The starting design is an antibody Fv modelled against an immunity protein 35 domain-containing protein from Leptospira weilii. Every structure and binding verdict here comes from computation, with no experiment behind it.

The Fv begins as VH: EVQLQQSGADLVKPGASVKLSCTASGFTITDYFMHWVKQRPEQGLEWIGRINPITGSTKYDPKFQGKATITTDTSSNTAYLQLSSLTSEDTAVYYCASTPINLNDSMQYWGQGTSVTVSS VL: DIQMTQSPASLSASVGETVTITCRASGNIGVAVAWYQQKQGKSPQLLVYSASNLADGVPSRFSGSGSGTQYSLKINSLQPEDFGSYYCQHNKDGFMTFGGGTKLEIK

The target reads MDLIAATEVAKQFIARQNTHDLALNGIPLEHGHVFSFNYNSAKYLSTNKFSDMLVGHGPCLIDKSTEEVIEYGSAFSVEHAVQDYCLKMGYIKTNPT

Structure prediction before any mutation:
Amino acid sequence: MDLIAATEVAKQFIARQNTHDLALNGIPLEHGHVFSFNYNSAKYLSTNKFSDMLVGHGPCLIDKSTEEVIEYGSAFSVEHAVQDYCLKMGYIKTNPT
Amino acid sequence: EVQLQQSGADLVKPGASVKLSCTASGFTITDYFMHWVKQRPEQGLEWIGRINPITGSTKYDPKFQGKATITTDTSSNTAYLQLSSLTSEDTAVYYCASTPINLNDSMQYWGQGTSVTVSS
Amino acid sequence: DIQMTQSPASLSASVGETVTITCRASGNIGVAVAWYQQKQGKSPQLLVYSASNLADGVPSRFSGSGSGTQYSLKINSLQPEDFGSYYCQHNKDGFMTFGGGTKLEIK
């Protein structure tokens, strides 16, 4: 899966939410085995007004091999979400040093 | 009123090919992985493979590599299964099913099944 | 390459009994396990996803459990409509594997 495909998956995923006019916050970022993306209301991303910001969601990942979307909660940073998922999938090791 | 509507039963000769269709209504297939599942008479379920309609990428069970080809037409909201070089082992009911791209262990919707009979 | 071994292959039980069907994976599969019911002549229907979550409209007498390599579907107080076939299914790296199935028959 390349960046173009990841962007299309991310765009389609946020389009299905159908509760707000959502847009990607930048392009997806690559982290070895996964891409990450964030989104918000198109209004907030254009205005930067706090009153336009959607809250309560965290980073999303796309697995490059399976093309699955994985949603994380607002308590996760992108870095923590990538680490948590890649450990769970066995893409990286829990090993001691 | 979500539905996966499959094409009708086929009676085909050995060595031929068949192309089955599965049309979704009530949802857009680009929100889902589209799967095909085989069930021989009085036997269990066998996963054939799946497609991501967004990217066109496919995954197949090794048993069906070279036998099955999964495609989609997003403009008609339809998934297809083509089976080649048919033998009596291909006589079965074939189901389409869908999993959300963010809940990949949930074959949430199933078609009614298409019976394929391979007979000389 | 994950294999799913489902047991028993067949089961006879009376209305009102409690039954348990098990699936064992050949390796650790986390919680990516679903359970399906198939009545004779009909399509499979989702019962349980992510090992323990009931699908919409599924009666609370059904429950799923397990993690790692062993998973169970429990049916409390069997009803006449519960007779049929049951399948576990695992997703590993985008590849699906069904268990061999359990035929649940009325005693």

Numbering runs sequentially along each chain. Binder residues carry VH or VL, and the rest belong to the target.

VH makes most of the contacts, spanning a helix and a strand. On the helix, VH Thr30 and VH Asp31 hydrogen bond to Gln12, while VH Ile54 lies against Glu8, Val9 and Gln12. CDR-H2 reaches Glu67 on the strand and the backbone of the preceding loop, Ser65 and Thr66. In CDR-H3, VH Ile101 pairs backbone to backbone with Val69. VL contributes a hydrogen bond from VL Asn91 to Glu68.

The first variant combines VH Phe33 to Arg, VH Thr55 to Asn and VH Asn102 to Met. The phenylalanine rests on Glu67 and Glu68, the threonine hydrogen bonds to Glu67, and the asparagine touches Phe13 and Val69 while bonding to Arg16 and Glu71. The predicted effect on binding is severely detrimental. No reliable pose emerges, so the damage cannot be traced to any one mutation.

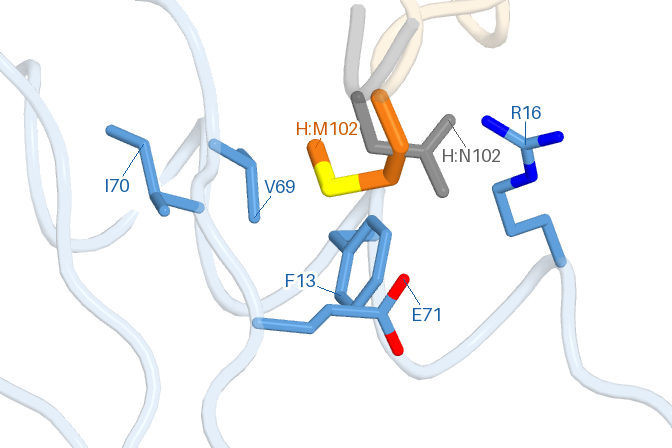
VH Asn102 to Met, overlaid on the earlier pose near Phe13, Arg16, Val69 and Glu71, with the old side chain gray, the new one orange and target residues blue. Throughout, dashed lines are the polar contacts of just the one model drawn; a bond that most other predictions lack is treated as absent in the text.

Next come VH Phe33 to Ser, VH Asn52 to Gln and VH Asn104 to Tyr. All three original residues meet the acidic pair, the ring lying across both glutamates and the asparagines bonding to Glu67 and Glu68 respectively. In the model, this variant performs far worse than the starting design. Again its placement is uncertain, perhaps because so many contacts with the strand are disturbed together.

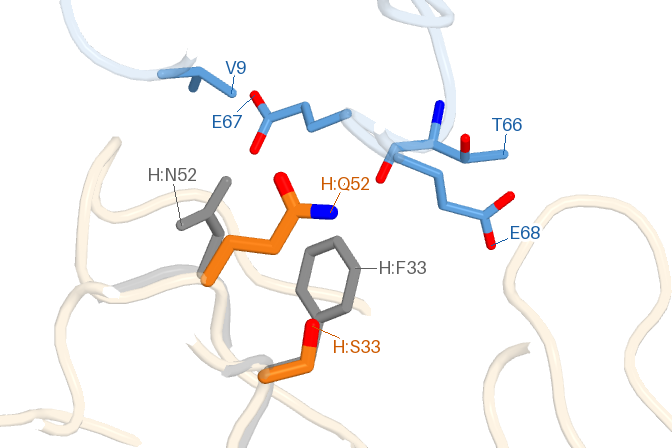
VH Asn52 to Gln and VH Phe33 to Ser, overlaid on the earlier pose beside Thr66, Glu67 and Glu68.

VH Leu103 to Lys and VL Ile29 to Val alter two residues with no stable target contact. The expected effect on affinity is beneficial, and this variant becomes the current lead. Neither new residue settles against the target, so the contacts do not explain the gain, though a positive charge might suit the acidic strand from a distance.

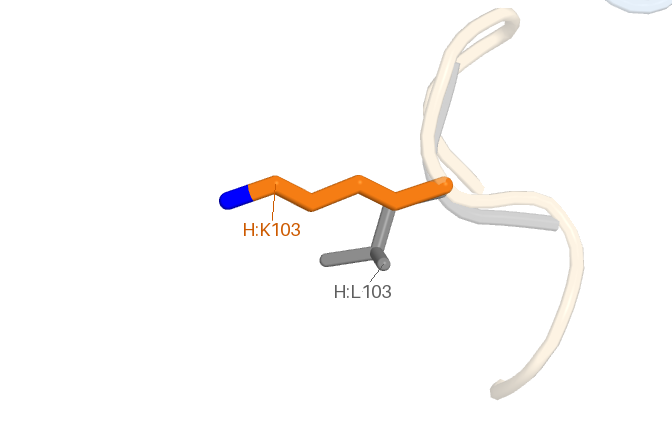
VH Leu103 to Lys, with no target residue near enough to draw.

VH Phe33 to His with VH Asn52 to Lys replaces the ring over Glu67 and Glu68 and the amide bonded to Glu67. Binding is computed to be much weaker than that of the current lead, and there is no trustworthy pose. A lysine near glutamates looks attractive, but size and geometry may matter more here than charge.

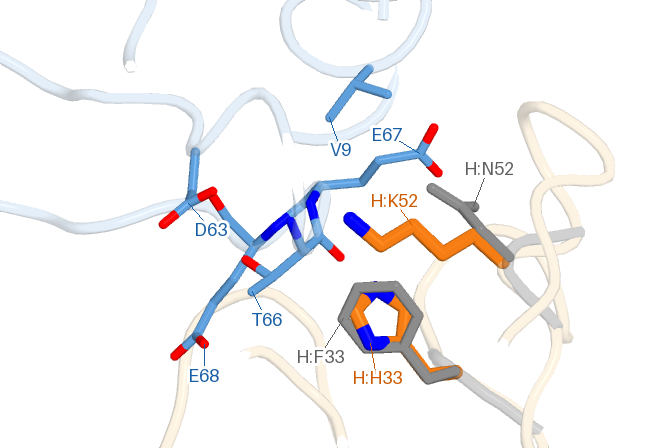
VH Phe33 to His and VH Asn52 to Lys, overlaid on the earlier pose near Asp63, Glu67 and Glu68.

Another variant pairs VH Phe33 to Leu, over the same glutamates, with VL Val31 to Glu, at a position with no persistent contact. The predicted effect is neutral, and neither mutation is kept. The leucine still meets Glu68, while the new glutamate finds no partner. VH Lys103 gains contact with Glu68 and Ile70 as VH Ile101 loses its packing on Phe13 and Val69, so gains and losses may cancel.

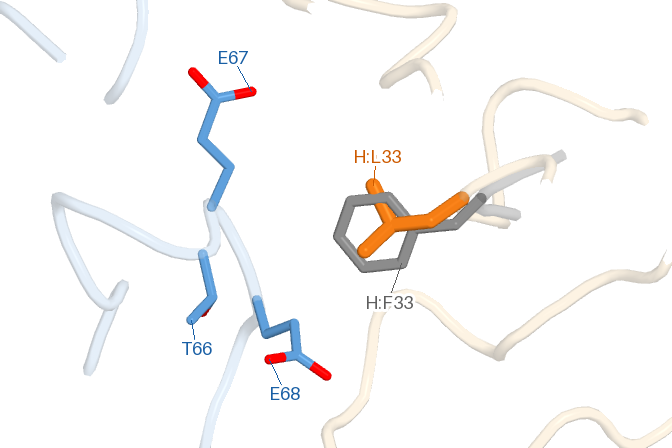
VH Phe33 to Leu beside Thr66, Glu67 and Glu68.

VH Asn102 to Phe with VH Ser106 to Gly removes the amide linking Arg16 and Glu71, along with a serine that has no regular partner. This variant is modelled on par with the current lead, which stands. The ring spreads across Gln12, Phe13, Arg16 and Val69, plausibly making up for the lost hydrogen bonds, while the glycine makes no lasting contact.

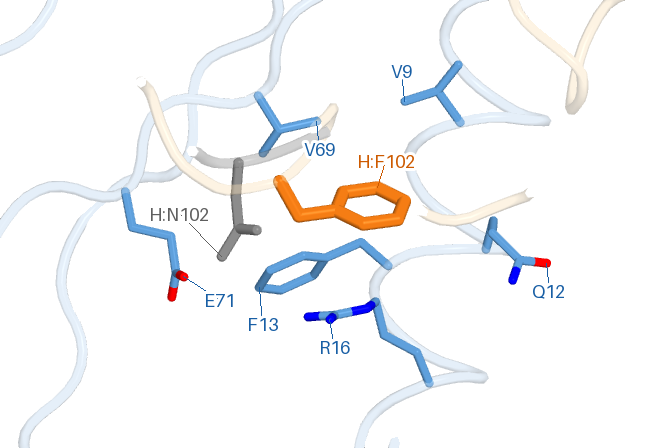
VH Asn102 to Phe among Gln12, Phe13, Arg16, Val69 and Glu71.

VH Ser57 to Tyr and VL Asp93 to Asn change peripheral residues, the serine grazing Glu67 and the aspartate brushing Thr66, Met89 and Tyr91. The expected effect on affinity is detrimental. The tyrosine leans on Glu67 and bonds to the Ser65 backbone, and the asparagine stays marginal. VH Ile101 loses touch with Phe13, which may outweigh the additions at the rim.

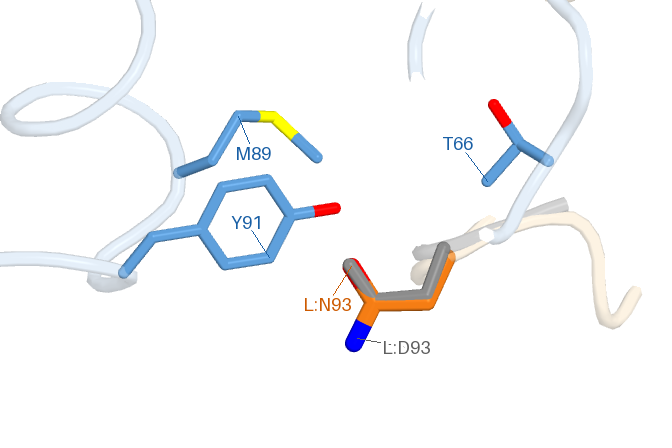
VL Asp93 to Asn near Thr66, Met89 and Tyr91.

Now VH Asn102 to Phe is tried alone, again replacing the amide that sits on Phe13 and Val69 and bonds to Arg16 and Glu71. Predicted binding is stronger, making this the current lead. The ring covers Gln12, Phe13, Arg16 and Val69, a patch between helix and strand where nonpolar side chains and the arginine's long stem should suit an aromatic group. The pose shifts: VH Asp31 forms a salt bridge with Arg16, VH Arg50 forms one with Glu67, and VH Thr55 moves from Glu67 to Ala5. By comparison, glycine at VH 106 seems to have cancelled this benefit earlier, perhaps by loosening the loop.

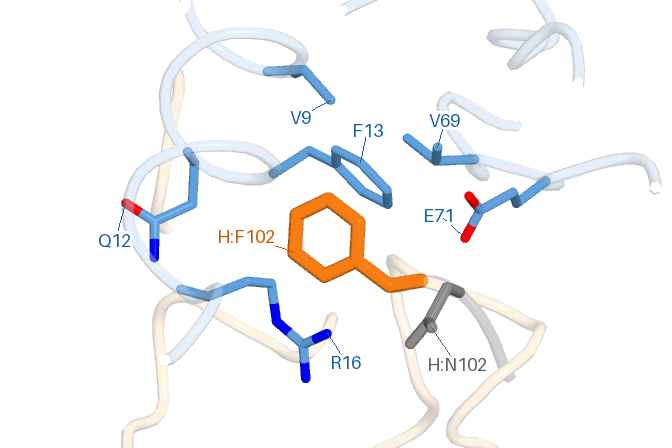
VH Asn102 to Phe as a single mutation, with Val9, Gln12, Phe13, Arg16 and Val69.

VL Asn91 to Leu replaces a hydrogen bond donor to Glu68 with a hydrocarbon. The computed effect on binding is strongly detrimental. The leucine hardly reaches Glu68, VH Arg50 loses its salt bridge, and VH Phe102 slips off Gln12. A bulky, greasy group probably fits poorly beside this carboxylate and unsettles the wider interface.

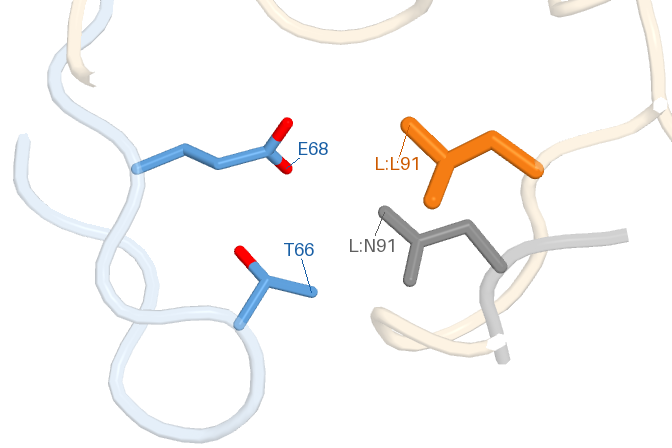
VL Asn91 to Leu next to Thr66 and Glu68.

VH Thr55 to Asp, VH Lys59 to Arg and VL Gly94 to Asn arrive together. The threonine touches Ala5, the lysine bonds to the Ser65 backbone, and the glycine skims Ser65 and Thr66. The variant is predicted to perform far worse than the current lead. The Fv docks differently, with the asparagine against Pro28, Leu29 and Glu30, and the aspartate bridging to Lys64 but close to the like charge of Glu30. Together the mutations appear to disfavor the original fit.

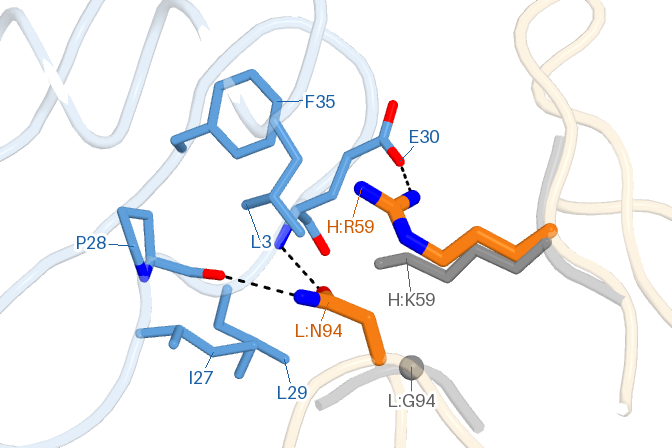
VL Gly94 to Asn and VH Lys59 to Arg, with the old binder overlaid on the new pose near Leu3, Pro28, Leu29 and Glu30.

VL Val31 to Glu is next combined with VL Asn91 to Leu. In the current lead, the valine lies against Lys88 and shares a backbone hydrogen bond with it, while the asparagine holds Glu68. Affinity is expected to fall sharply. The glutamate makes no stable salt bridge to Lys88, and the leucine again only grazes Glu68. The leucine was very costly alone, so the glutamate's share is unclear.

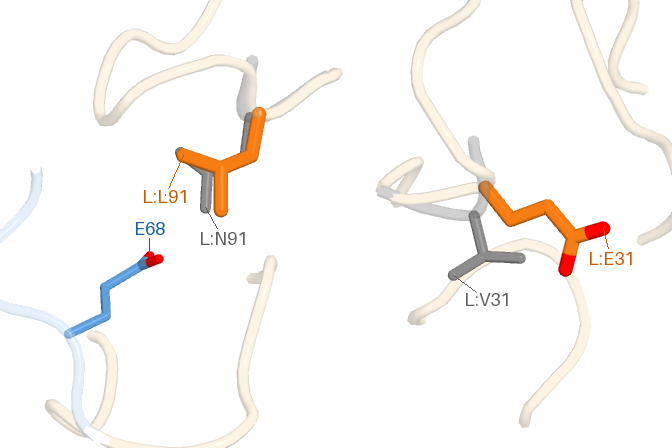
VL Asn91 to Leu and VL Val31 to Glu, with the old binder overlaid on the new pose and Glu68 drawn.

Another variant carries VH Asp31 to Asn, VH Phe33 to Leu and VH Thr99 to Phe. The aspartate engages Gln12 and Arg16, the ring covers Glu67 and Glu68, and the threonine has no firm contact. Its modelled binding is stronger than that of the current lead, and all three mutations are retained. The asparagine gives up the salt bridge but still bonds to Gln12 and rests on Arg16. The leucine touches the target only lightly, and the new phenylalanine has no consistent partner. Elsewhere VH Ser106 bonds to Arg16 and VL Ala32 meets Met89, suggesting an indirect gain that cannot be assigned to one mutation.

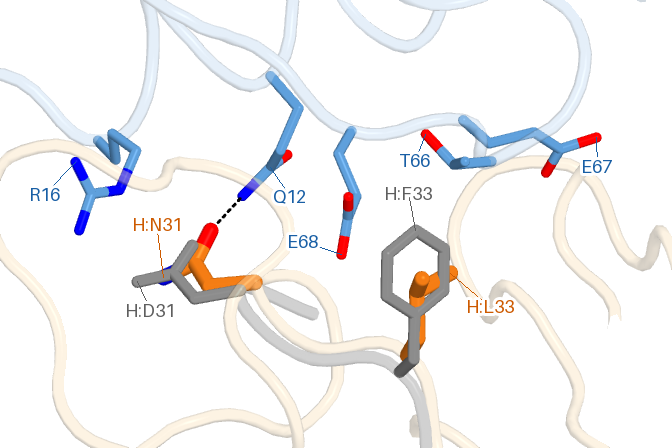
VH Asp31 to Asn and VH Phe33 to Leu with Gln12, Arg16, Thr66, Glu67 and Glu68.

VH Asn104 to Ser and VL Asn91 to Ser shorten two amides, the first now bonded to the Glu71 backbone and the second to Glu68. The predicted effect is neutral, so the current lead stays. VH Ser104 bonds to Arg16 and Glu71, while VH Asp105 and VH Ser106 release Arg16. VL Ser91 loses Glu68, which suggests that this hydrogen bond is dispensable or can be compensated, and that leucine's cost owes something to its shape and greasiness.

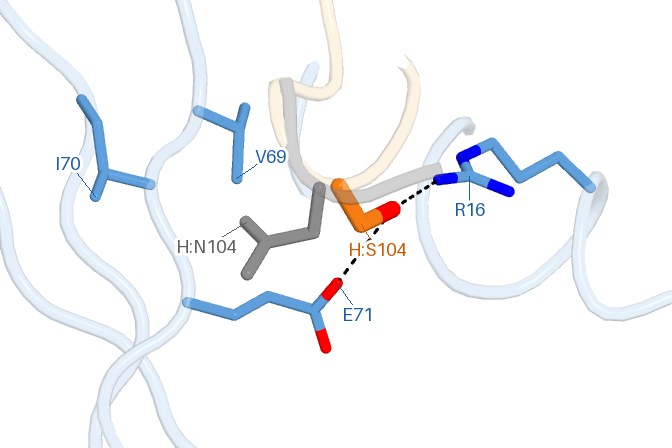
VH Asn104 to Ser near Arg16, Val69, Ile70 and Glu71.

VH Phe102 to Arg, VH Asp105 to Ser and VL Asn91 to Leu remove, respectively, the ring between helix and strand, a salt bridge to Arg16 and the bond to Glu68. This variant is computed to perform worse than the current lead. The arginine keeps Phe13 and pairs with Glu71 but leaves Gln12, Arg16 and Val69. The serine finds no partner, and the leucine settles on Thr66. The new salt bridge apparently cannot repay the combined losses.

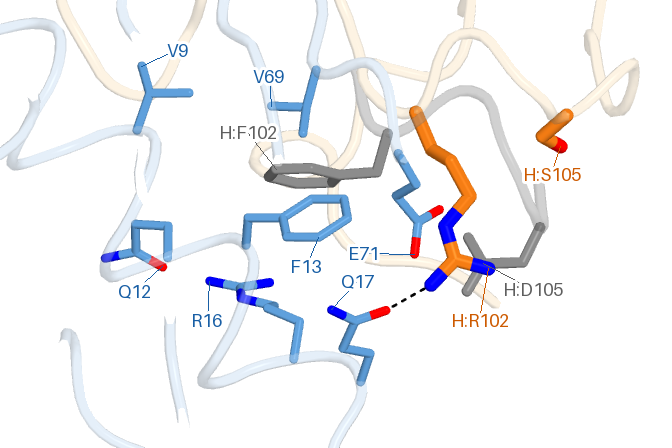
VH Phe102 to Arg and VH Asp105 to Ser near Gln12, Phe13, Arg16 and Glu71.

VH Phe102 to Asn, reverting the ring that covers the Phe13 patch, is paired with VL Gly94 to Leu, close to Ser65 and Thr66. A large loss of affinity is expected. The asparagine touches Phe13 and bonds to Glu71 but covers less surface. The leucine presses on Ser65, and VH Lys59 loses its backbone bond there. Both the missing ring and crowding at the loop may contribute.

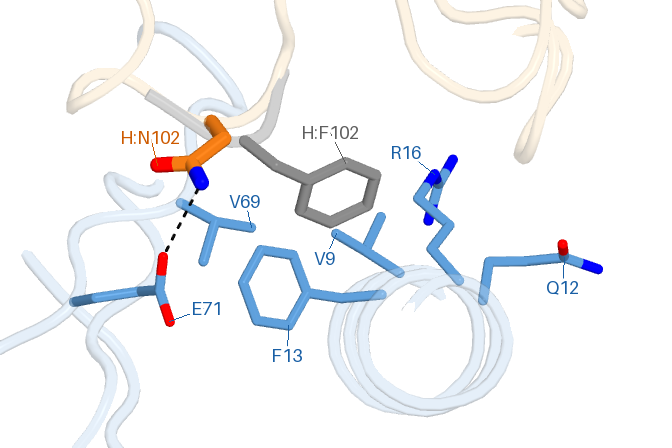
VH Phe102 to Asn among Gln12, Phe13, Arg16, Val69 and Glu71.

The best design overall therefore carries VH Asp31 to Asn, VH Phe33 to Leu, VH Thr99 to Phe, VH Asn102 to Phe, VH Leu103 to Lys and VL Ile29 to Val. It is predicted to bind far better than the start, with a confidently modelled interface in which VH Lys103 now forms a salt bridge with Glu68.

Its sequence is VH: EVQLQQSGADLVKPGASVKLSCTASGFTITNYLMHWVKQRPEQGLEWIGRINPITGSTKYDPKFQGKATITTDTSSNTAYLQLSSLTSEDTAVYYCASFPIFKNDSMQYWGQGTSVTVSS VL: DIQMTQSPASLSASVGETVTITCRASGNVGVAVAWYQQKQGKSPQLLVYSASNLADGVPSRFSGSGSGTQYSLKINSLQPEDFGSYYCQHNKDGFMTFGGGTKLEIK

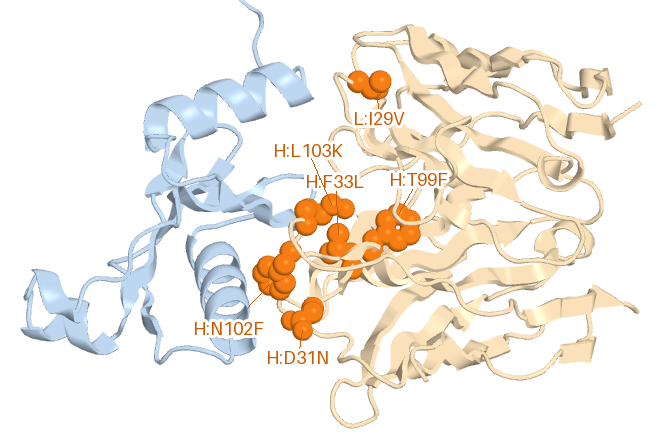
The final complex, with the target pale blue, the binder pale orange and side chains that differ from the start as orange spheres.

For this target, the predictions favor an aromatic ring at VH 102 over Phe13 and Val69, the one gain isolated by a single mutation. Around it, the best model uses VH Ile54 on the helix, backbone pairing from VH Ile101 and VH Lys103 to Val69, and compact polar or acidic groups at VH 31, 105 and 106 for Gln12 and Arg16. The acidic strand takes positive charges and hydrogen bond donors: VH Arg50, VH Asn52 and VH Ser57 for Glu67, and VH Lys103 and VL Asn91 for Glu68. VL adds contacts with Lys88, Met89 and Tyr91.

The models also favor a hydrophobic residue at VH 33 and a small polar one at VL 91, where leucine is the clearest thing to avoid. Polar replacements at VH 33, longer side chains at VH 52 and anything larger than glycine at VL 94 deserve caution, although each was tested only alongside other mutations.